# Designing a minibinder for a Paenibacillus tyrosine phosphatase

The target is a low molecular weight protein tyrosine phosphatase from Paenibacillus.

Target sequence: MKHILFVCTGNTCRSPMAEALLRKLATERGISLEVRSAGVAAMEGTSISHHAEAVLRDHEIYDSLTSSSLRSETVEWSDLILTLTGSHKQHVIHNFPHAADKTFTLKEFTEDDERYLRICRN

Starting binder: DEEEEEELAELLEEMVEEVDEELEEHSPELADSFRKKRLRIVREVRAEKGLSDAEKLRLMKERIQYVAVIYEAAAIMEEIDEALDELDEDQ

This is the structural model for those sequences.
């Protein structure tokens, strides 16, 4: 089974939105994968932002999501790490060099250049 | 076995076509990237040594399915980002 980890700063906006969206899409298509998200500077158990909740409700996702910090346990669990910015990618590689070969920005994974999604930072 | 392989290929083709159409409506660049990524996966899996044709087909299907839903999620995230850019609240 494929294990996918999204990473942003606080794990209160972009990465939990990506996590929930990918999980929903995979479920709808009957694809077996597991998704998590984490933040490079997260406070464990913080509720996701009101903006992120509103966006997820617009996509019929009502899960109660809370932030998780980026830990070696979760990095090792993952088969693929998708970061929301190049800065997040560099942070992951700096702190977990053994994960470099499985760590990409979402833009990098889906395109050859542009490293950002212009979405809320937390 | 050959009939099973053909059925698996058909199911994969249908999903790929649906995702490709969704991506094309969102961004021709993203749809083109998805196509290139699929071709790369096919090439890499076919180059694997020690796998049967059936194992290669299952591996291609698995990898292409994961990539397809990641691309769908990425397209939605881009739409969210574009809406935020119009509001200019978070950047």
């Amino acid at each position: 089974m494929k294990h996918i980890l999204f990473v942003c700063t606080g794990n209160t906006c972009r990465s939990p939105m990506a996590e929930a969206l990918l999980r929903k899409l995979a479920t709808e298509r009957g694809i077996s994968l597991e998704v998590r998200s984490a933040g490079v500077a997260a406070m464990e158990g913080t509720s996701i932002s009101h903006h992120a909740e509103a966006v997820l409700r617009d996509h019929e996702i009502y899960d109660s999501l809370t932030s998780s910090s980026l830990r070696s346990e979760t990095v090792e669990w993952s088969d693929l790490i998708l970061t929301l910015t190049g800065s997040h990618k560099q942070h992951v590689i700096h702190n977990f060099p053994h994960a470099a070969d499985k760590t990409f920005t979402l833009k990098e994974f889906t395109e050859d250049d542009e490293r950002y999604l212009r979405i809320c930072r937390n | 076995d050959e009939e099973e392989e053909e059925e698996l290929a058909e199911l994969l083709e249908e999903m790929v076509e649906e995702v490709d159409e969704e991506l094309e409506e969102h961004s021709p660049e993203l749809a083109d990237s998805f196509r290139k990524k699929r071709l790369r996966i096919v090439r890499e899996v076919r180059a694997e040594k020690g796998l049967s044709d059936a194992e290669k087909l299952r591996l291609m299907k698995e990898r292409i399915q994961y990539v397809a839903v990641i691309y769908e999620a990425a397209a939605i995230m881009e739409e969210i980002d574009e809406a935020l850019d119009e509001l200019d609240e978070d950047q």

Computation, not experiment, underlies every structure and every effect on binding described here.

## Ala73 to Glu and Ile80 to Leu

On the binder's third helix, Ala73 touches the target's Leu22, and Ile80 its Met17 and Val55. Does mutating them to Glu and Leu weaken or strengthen predicted binding?

It weakens it, and the pose shifts. Glu73 reaches the target's Phe6, Ala18 and Leu22, hydrogen bonding to Leu22's backbone, while Leu80 keeps only Val55. A charge among nonpolar residues is probably costly, though either mutation could be responsible.

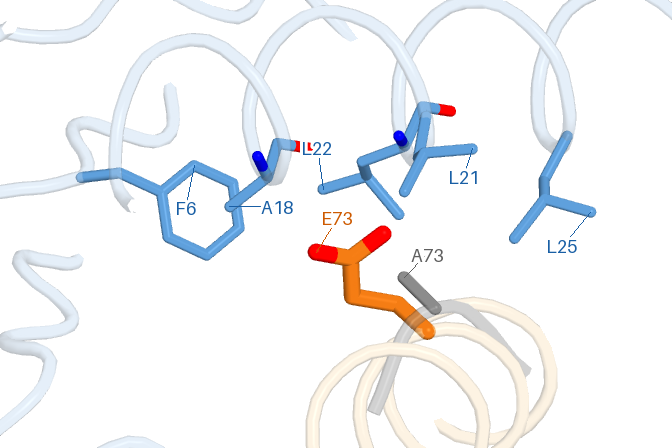
Ala73 to Glu near the target's Phe6, Ala18 and Leu22, with the old side chain gray, the new one orange and target residues blue. Only one of the repeated predictions is pictured each time, with dashes for its possible hydrogen bonds; only those that persist from model to model count as bonds in the text.

## Val19 to Leu and Glu72 to Ala

Val19, on the binder's first helix, grazes the target's Arg29. Glu72, on the third, forms a salt bridge with Arg29 and touches Leu25. Would Leu19 and Ala72 tighten or loosen the modelled grip?

They loosen it. Leu19 makes no lasting contact, Ala72 keeps only Leu25, and the binder's Glu18 also loses its bridge to Arg29. Lost charge pairing is the likely cause, although the two mutations are not separated.

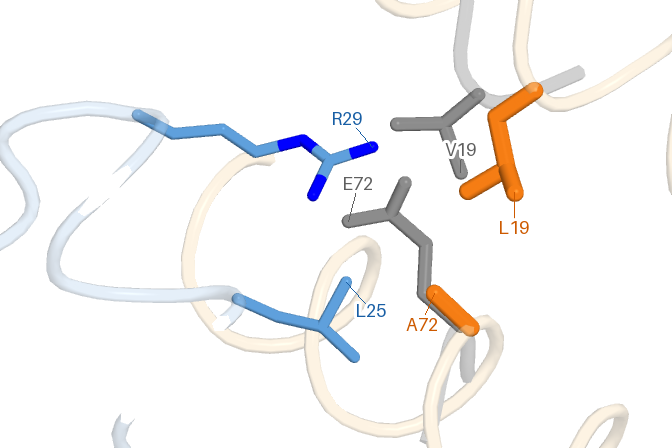
Glu72 to Ala and Val19 to Leu, with the target's Leu25 and Arg29.

## Ile70 to Phe

The binder's Ile70 nestles against the target's Ile4, Leu22, Leu82 and Phe109. Does the Phe variant lose or gain predicted affinity?

It loses affinity. The ring adds the target's Leu33 and Leu80, but the binder's Glu18 and Glu22 lose their bridges to Arg29. The extra bulk may unsettle the neighboring helix.

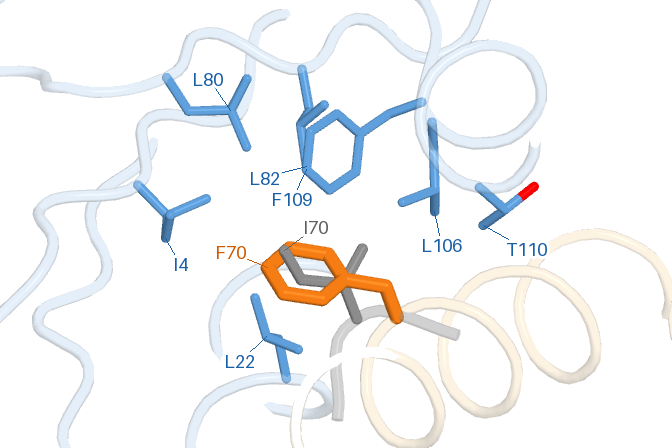
Ile70 to Phe among the target's Ile4, Leu22, Leu82 and Phe109.

## Met77 to Leu

The binder's Met77 lies against the target's Arg14, Met17 and Ala18. Does Leu weaken or strengthen computed binding?

Neither; it is steady. Leu77 trades Arg14 for Leu21, so either nonpolar side chain seems to serve. The starting binder remains the best design so far.

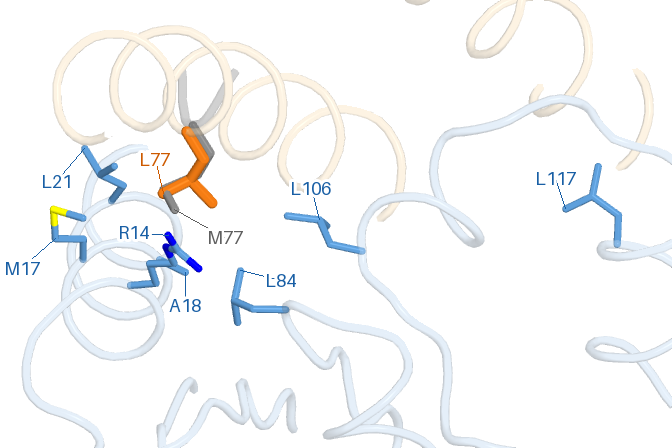
Met77 to Leu beside the target's Arg14, Met17, Ala18 and Leu21.

## Tyr66 to Asp and Ala73 to Val

The binder's Tyr66 touches the target's Lys2, Ile31 and Leu33 and hydrogen bonds to Ser32's backbone, while Ala73 meets Leu22. Would Asp66 and Val73 tighten or loosen the predicted grip?

Neither, likely. Asp66 touches only the target's Met1, Val73 spreads across Ala18, Leu21 and Leu22, and the binder's Glu62 pairs with Lys2. Gains may offset losses, or the ring may matter little.

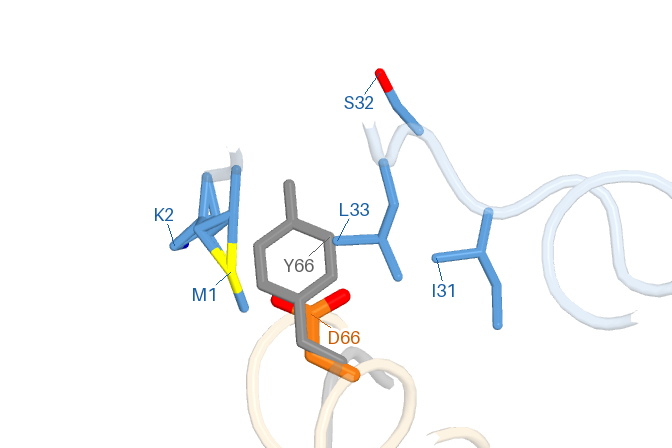
Tyr66 to Asp near the target's Met1, Lys2, Ile31 and Leu33.

## Ala74 to Leu and Ile80 to Val

The binder's Ala74 touches the target's Leu106, and Ile80 its Met17 and Val55. With Leu74 and Val80, does the design lose or gain expected affinity?

There is neither gain nor loss. Leu74 still meets Leu106, and Val80 swaps Met17 for Ile119. Both sites stay nonpolar, which may explain the tolerance.

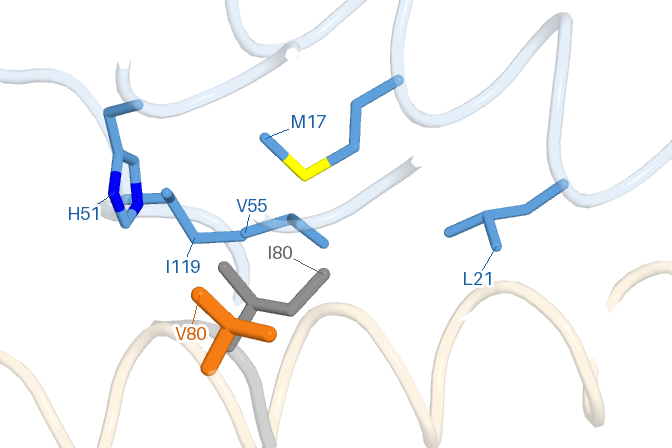
Ile80 to Val near the target's Met17, Val55 and Ile119.

## Gln91 to Glu

Gln91, the binder's last residue, has no stable partner on the target. Does Glu weaken or strengthen modelled binding?

It holds steady. Glu91 touches the target's Thr9, and the binder's Lys36 pairs with Asp112. The binder's Asp32 also nears that aspartate, so repulsion may offset the attraction.

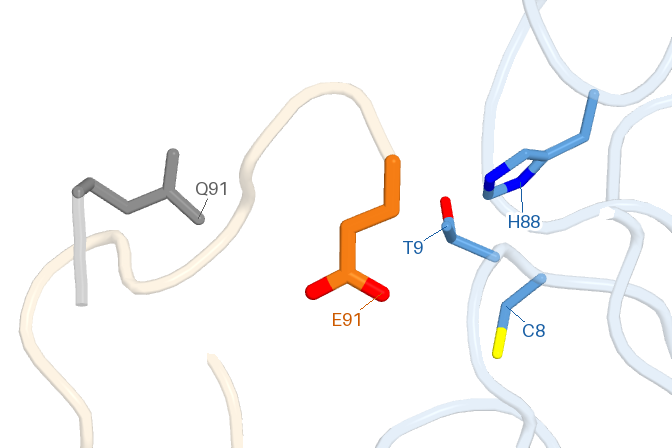
Gln91 to Glu near the target's Cys8, Thr9 and His88, with the old binder overlaid on the new pose.

## Asp81 to Ser

Asp81, on the binder's third helix, makes no consistent target contact. Would Ser tighten or loosen the computed grip?

Probably neither. Ser81 finds no partner either, suggesting that the charge contributes little in this design.

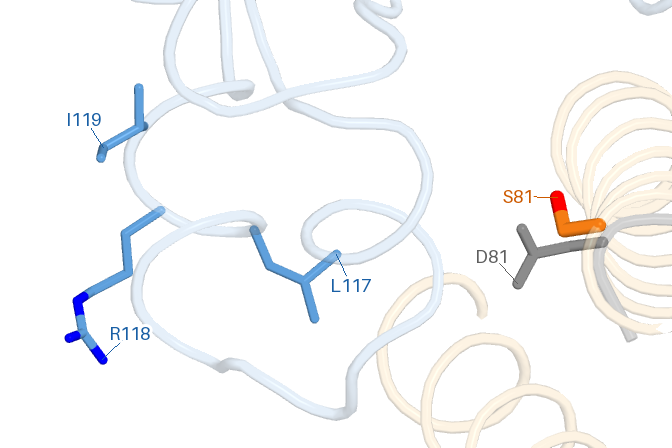
Asp81 to Ser near the target's Leu117, Arg118 and Ile119.

## Glu72 to Phe

The binder's Glu72 touches the target's Leu25 and pairs with Arg29. Does the Phe variant lose or gain predicted affinity?

It loses affinity. Phe72 touches both residues but cannot form a salt bridge, and the binder's Glu18 again loses its own. Together with the Ala72 design, this suggests that the position needs negative charge more than bulk.

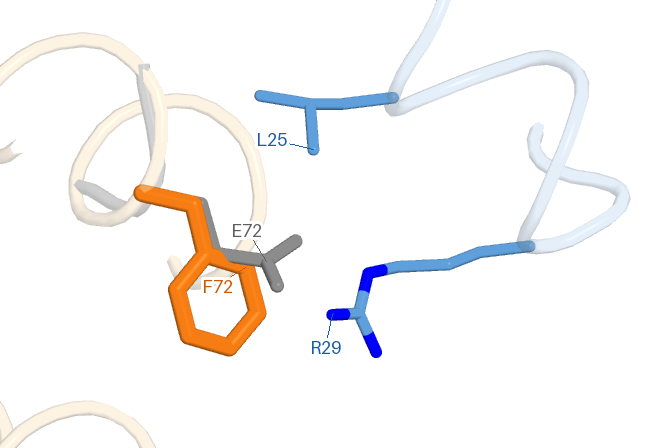
Glu72 to Phe beside the target's Leu25 and Arg29.

## Tyr71 to Phe

The binder's Tyr71 rests on the target's Thr110. Does mutating it to Phe weaken or strengthen predicted binding?

Neither; it stays level. Phe71 keeps the contact, so the hydroxyl appears dispensable here.

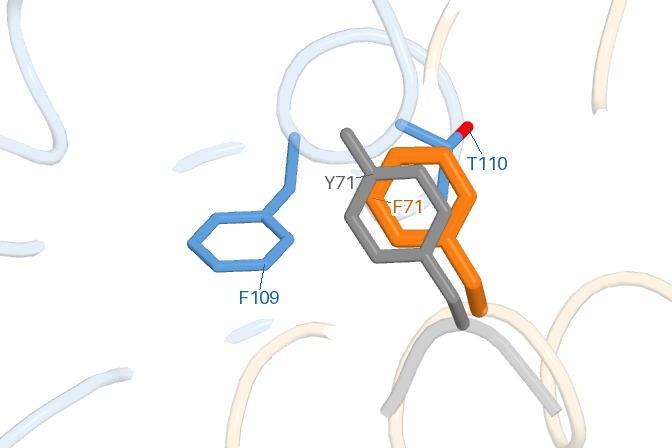
Tyr71 to Phe beside the target's Phe109 and Thr110.

## Asp90 to Phe

Asp90, at the end of the binder's third helix, only brushes the target's His51. Would Phe tighten or loosen the modelled grip?

Neither, it seems. Phe90 finds nothing lasting to lean on. Distant contacts appear, including a bridge from the binder's Glu44 to the target's Arg121, without evident benefit.

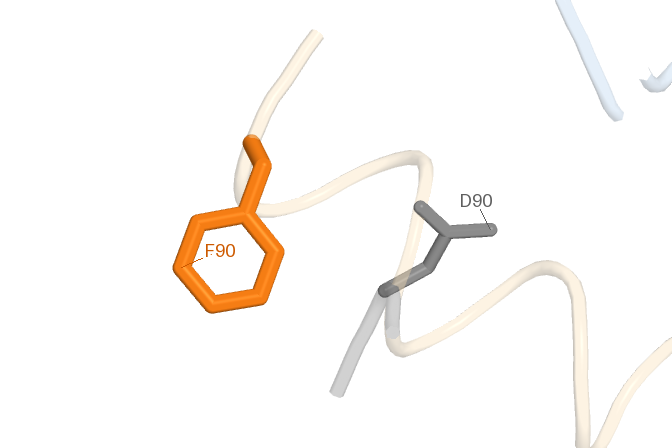
Asp90 to Phe, with the old binder overlaid on the new pose and no target residue close enough to draw.

## Gln91 to Phe

Back at the binder's tip, Gln91 lacks a regular target contact. Does Phe lose or gain expected affinity?

It does neither, and the ring stays unengaged. With Glu also neutral, this position probably has little influence.

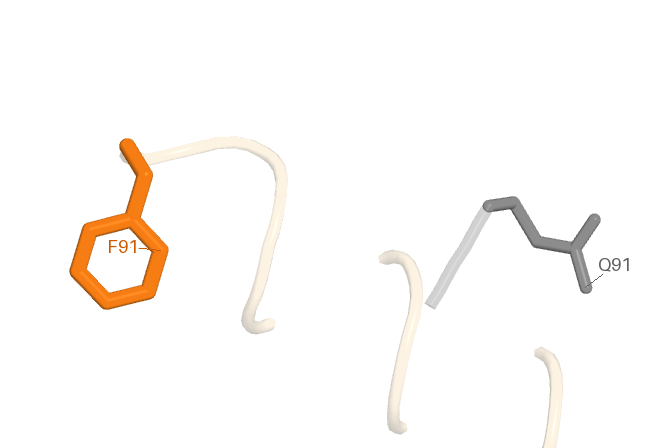
Gln91 to Phe, with the old binder overlaid on the new pose and no target residue within drawing range.

## Tyr71 to Phe and Asp85 to Glu

The binder's Tyr71 touches the target's Thr110, while Asp85, further along the helix, has no steady partner. Do Phe71 and Glu85 weaken or strengthen computed binding?

It is unchanged. Phe71 keeps Thr110, and the longer acid still engages nothing. The starting binder is still the best design so far.

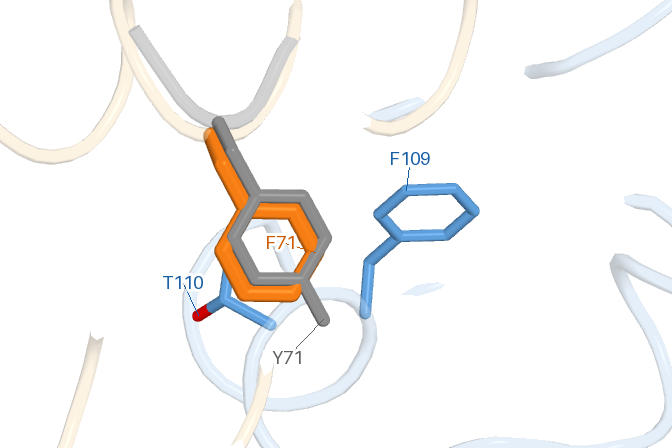
Tyr71 to Phe next to the target's Phe109 and Thr110.

## Gln65 to Gly

Gln65, early in the binder's third helix, leans on Ile31 in a target loop. Would Gly tighten or loosen the predicted grip?

It tightens it, making this the best design so far. Gly65 hardly reaches Ile31, but the binder's Lys61 now hydrogen bonds to the backbone of the target's Gly30, and Val19 settles against Arg29. Glycine usually destabilizes helices, yet removing the side chain may let this loop sit closer.

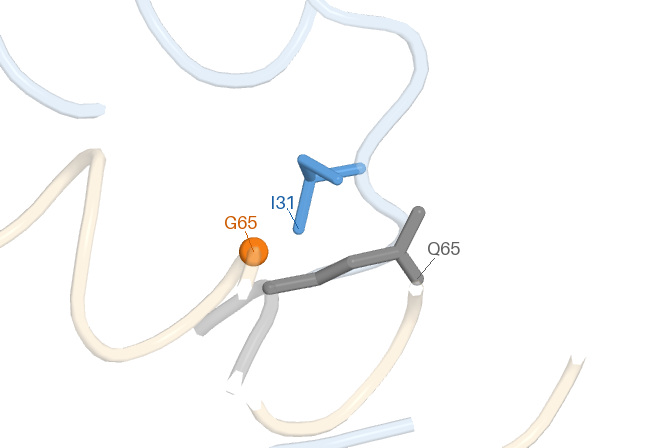
Gln65 to Gly beside the target's Ile31.

## Tyr66 to Asn

With Gly65 carried forward, the binder's Tyr66 touches the target's Lys2. Does Asn lose or gain modelled affinity relative to the best design so far?

Neither gain nor loss follows. Asn66 meets the target's Leu33 instead, and the binder's Ile70 slips off Ile4 and Leu82. As in the Asp66 design, the ring seems replaceable. Tyr66 stays.

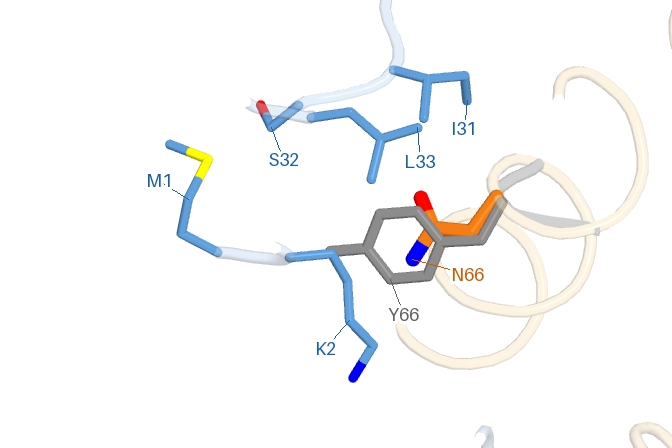
Tyr66 to Asn near the target's Lys2, Ile31 and Leu33.

## Ser33 to Asn and Lys61 to Phe

Ser33, on the binder's second helix, hydrogen bonds to the backbone of the target's Thr110. Lys61, on the third, does likewise with Gly30. Do Asn33 and Phe61 weaken or strengthen predicted binding?

They strengthen it, and both join Gly65 in the best design so far. Asn33 keeps the hydrogen bond and also touches Glu111, while Phe61 gives up its bond to rest on Ile31. The binder's Arg40 pairs with the target's Asp112, and its Arg63 and Tyr66 reach Cys120. Covering nonpolar Ile31 plausibly helps, as may the longer polar side chain at 33, but neither mutation is tested alone.

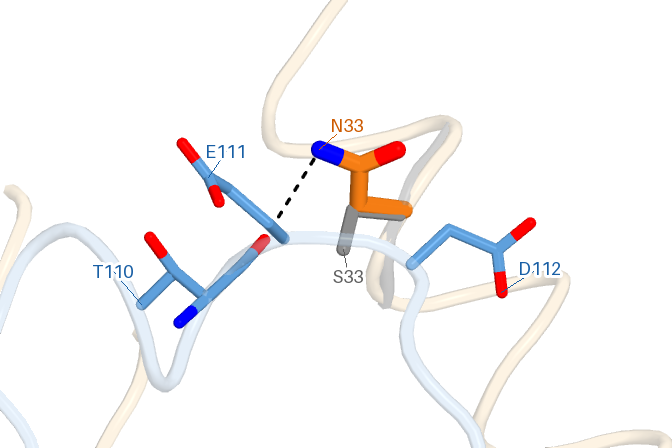
Ser33 to Asn beside the target's Thr110, Glu111 and Asp112.

## Glu44 to Asp

Glu44, on the binder's second helix, skims the target's Leu117 and Arg121. Would Asp tighten or loosen the computed grip?

Neither, likely. Asp44 forms a salt bridge with Arg121, but the binder's Arg63 loses its hydrogen bond to that residue's backbone. The two may cancel, and Glu44 stays.

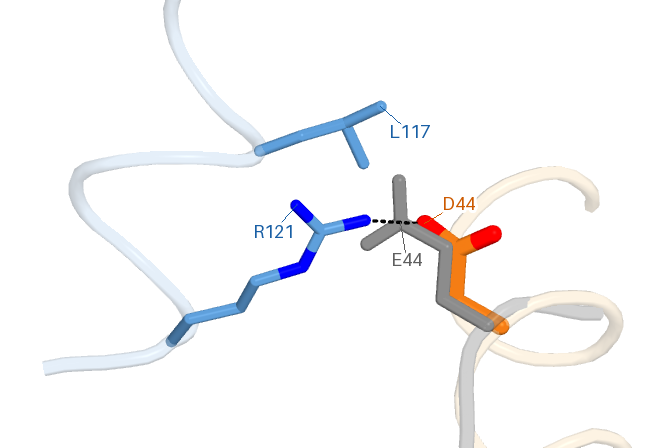
Glu44 to Asp near the target's Leu117 and Arg121.

## What the predictions favor

The best design overall carries Gln65 to Gly, Ser33 to Asn and Lys61 to Phe. It is predicted to bind far better than the start, with a confidently modelled interface.

Final binder: DEEEEEELAELLEEMVEEVDEELEEHSPELADNFRKKRLRIVREVRAEKGLSDAEKLRLMFERIGYVAVIYEAAAIMEEIDEALDELDEDQ

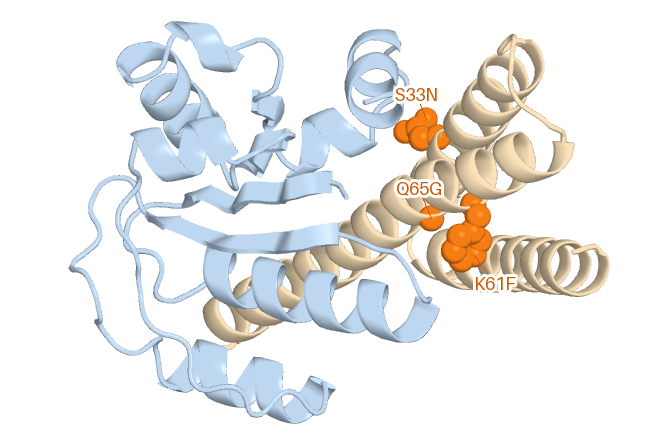
The final complex, with the target pale blue, the binder pale orange and side chains that differ from the start as orange spheres.

The predictions favor a largely nonpolar face on the binder's third helix: Val69, Ile70, Ala73, Ala74, Ile76, Met77 and Ile80 cover target residues including Ile4, Met17, Leu21, Leu22, Leu106 and Phe109. Modest nonpolar substitutions are tolerated at 73, 74, 77 and 80, but Phe at 70 is best avoided, as is Glu73 combined with Leu80.

Around this core, the target's Arg29 appears to want acidic partners at binder positions 18, 22 and especially 72. Near the target's Ile31, the predictions favor Gly at 65 and Phe at 61, the latter together with Asn33 bonding to Thr110's backbone. The binder's Lys37 and Arg40 add polar links to the target's Phe109 backbone and Asp112. Positions 66 and 71 look adaptable, and the mutations tried at 81, 85, 90 and 91 bring no predicted gain.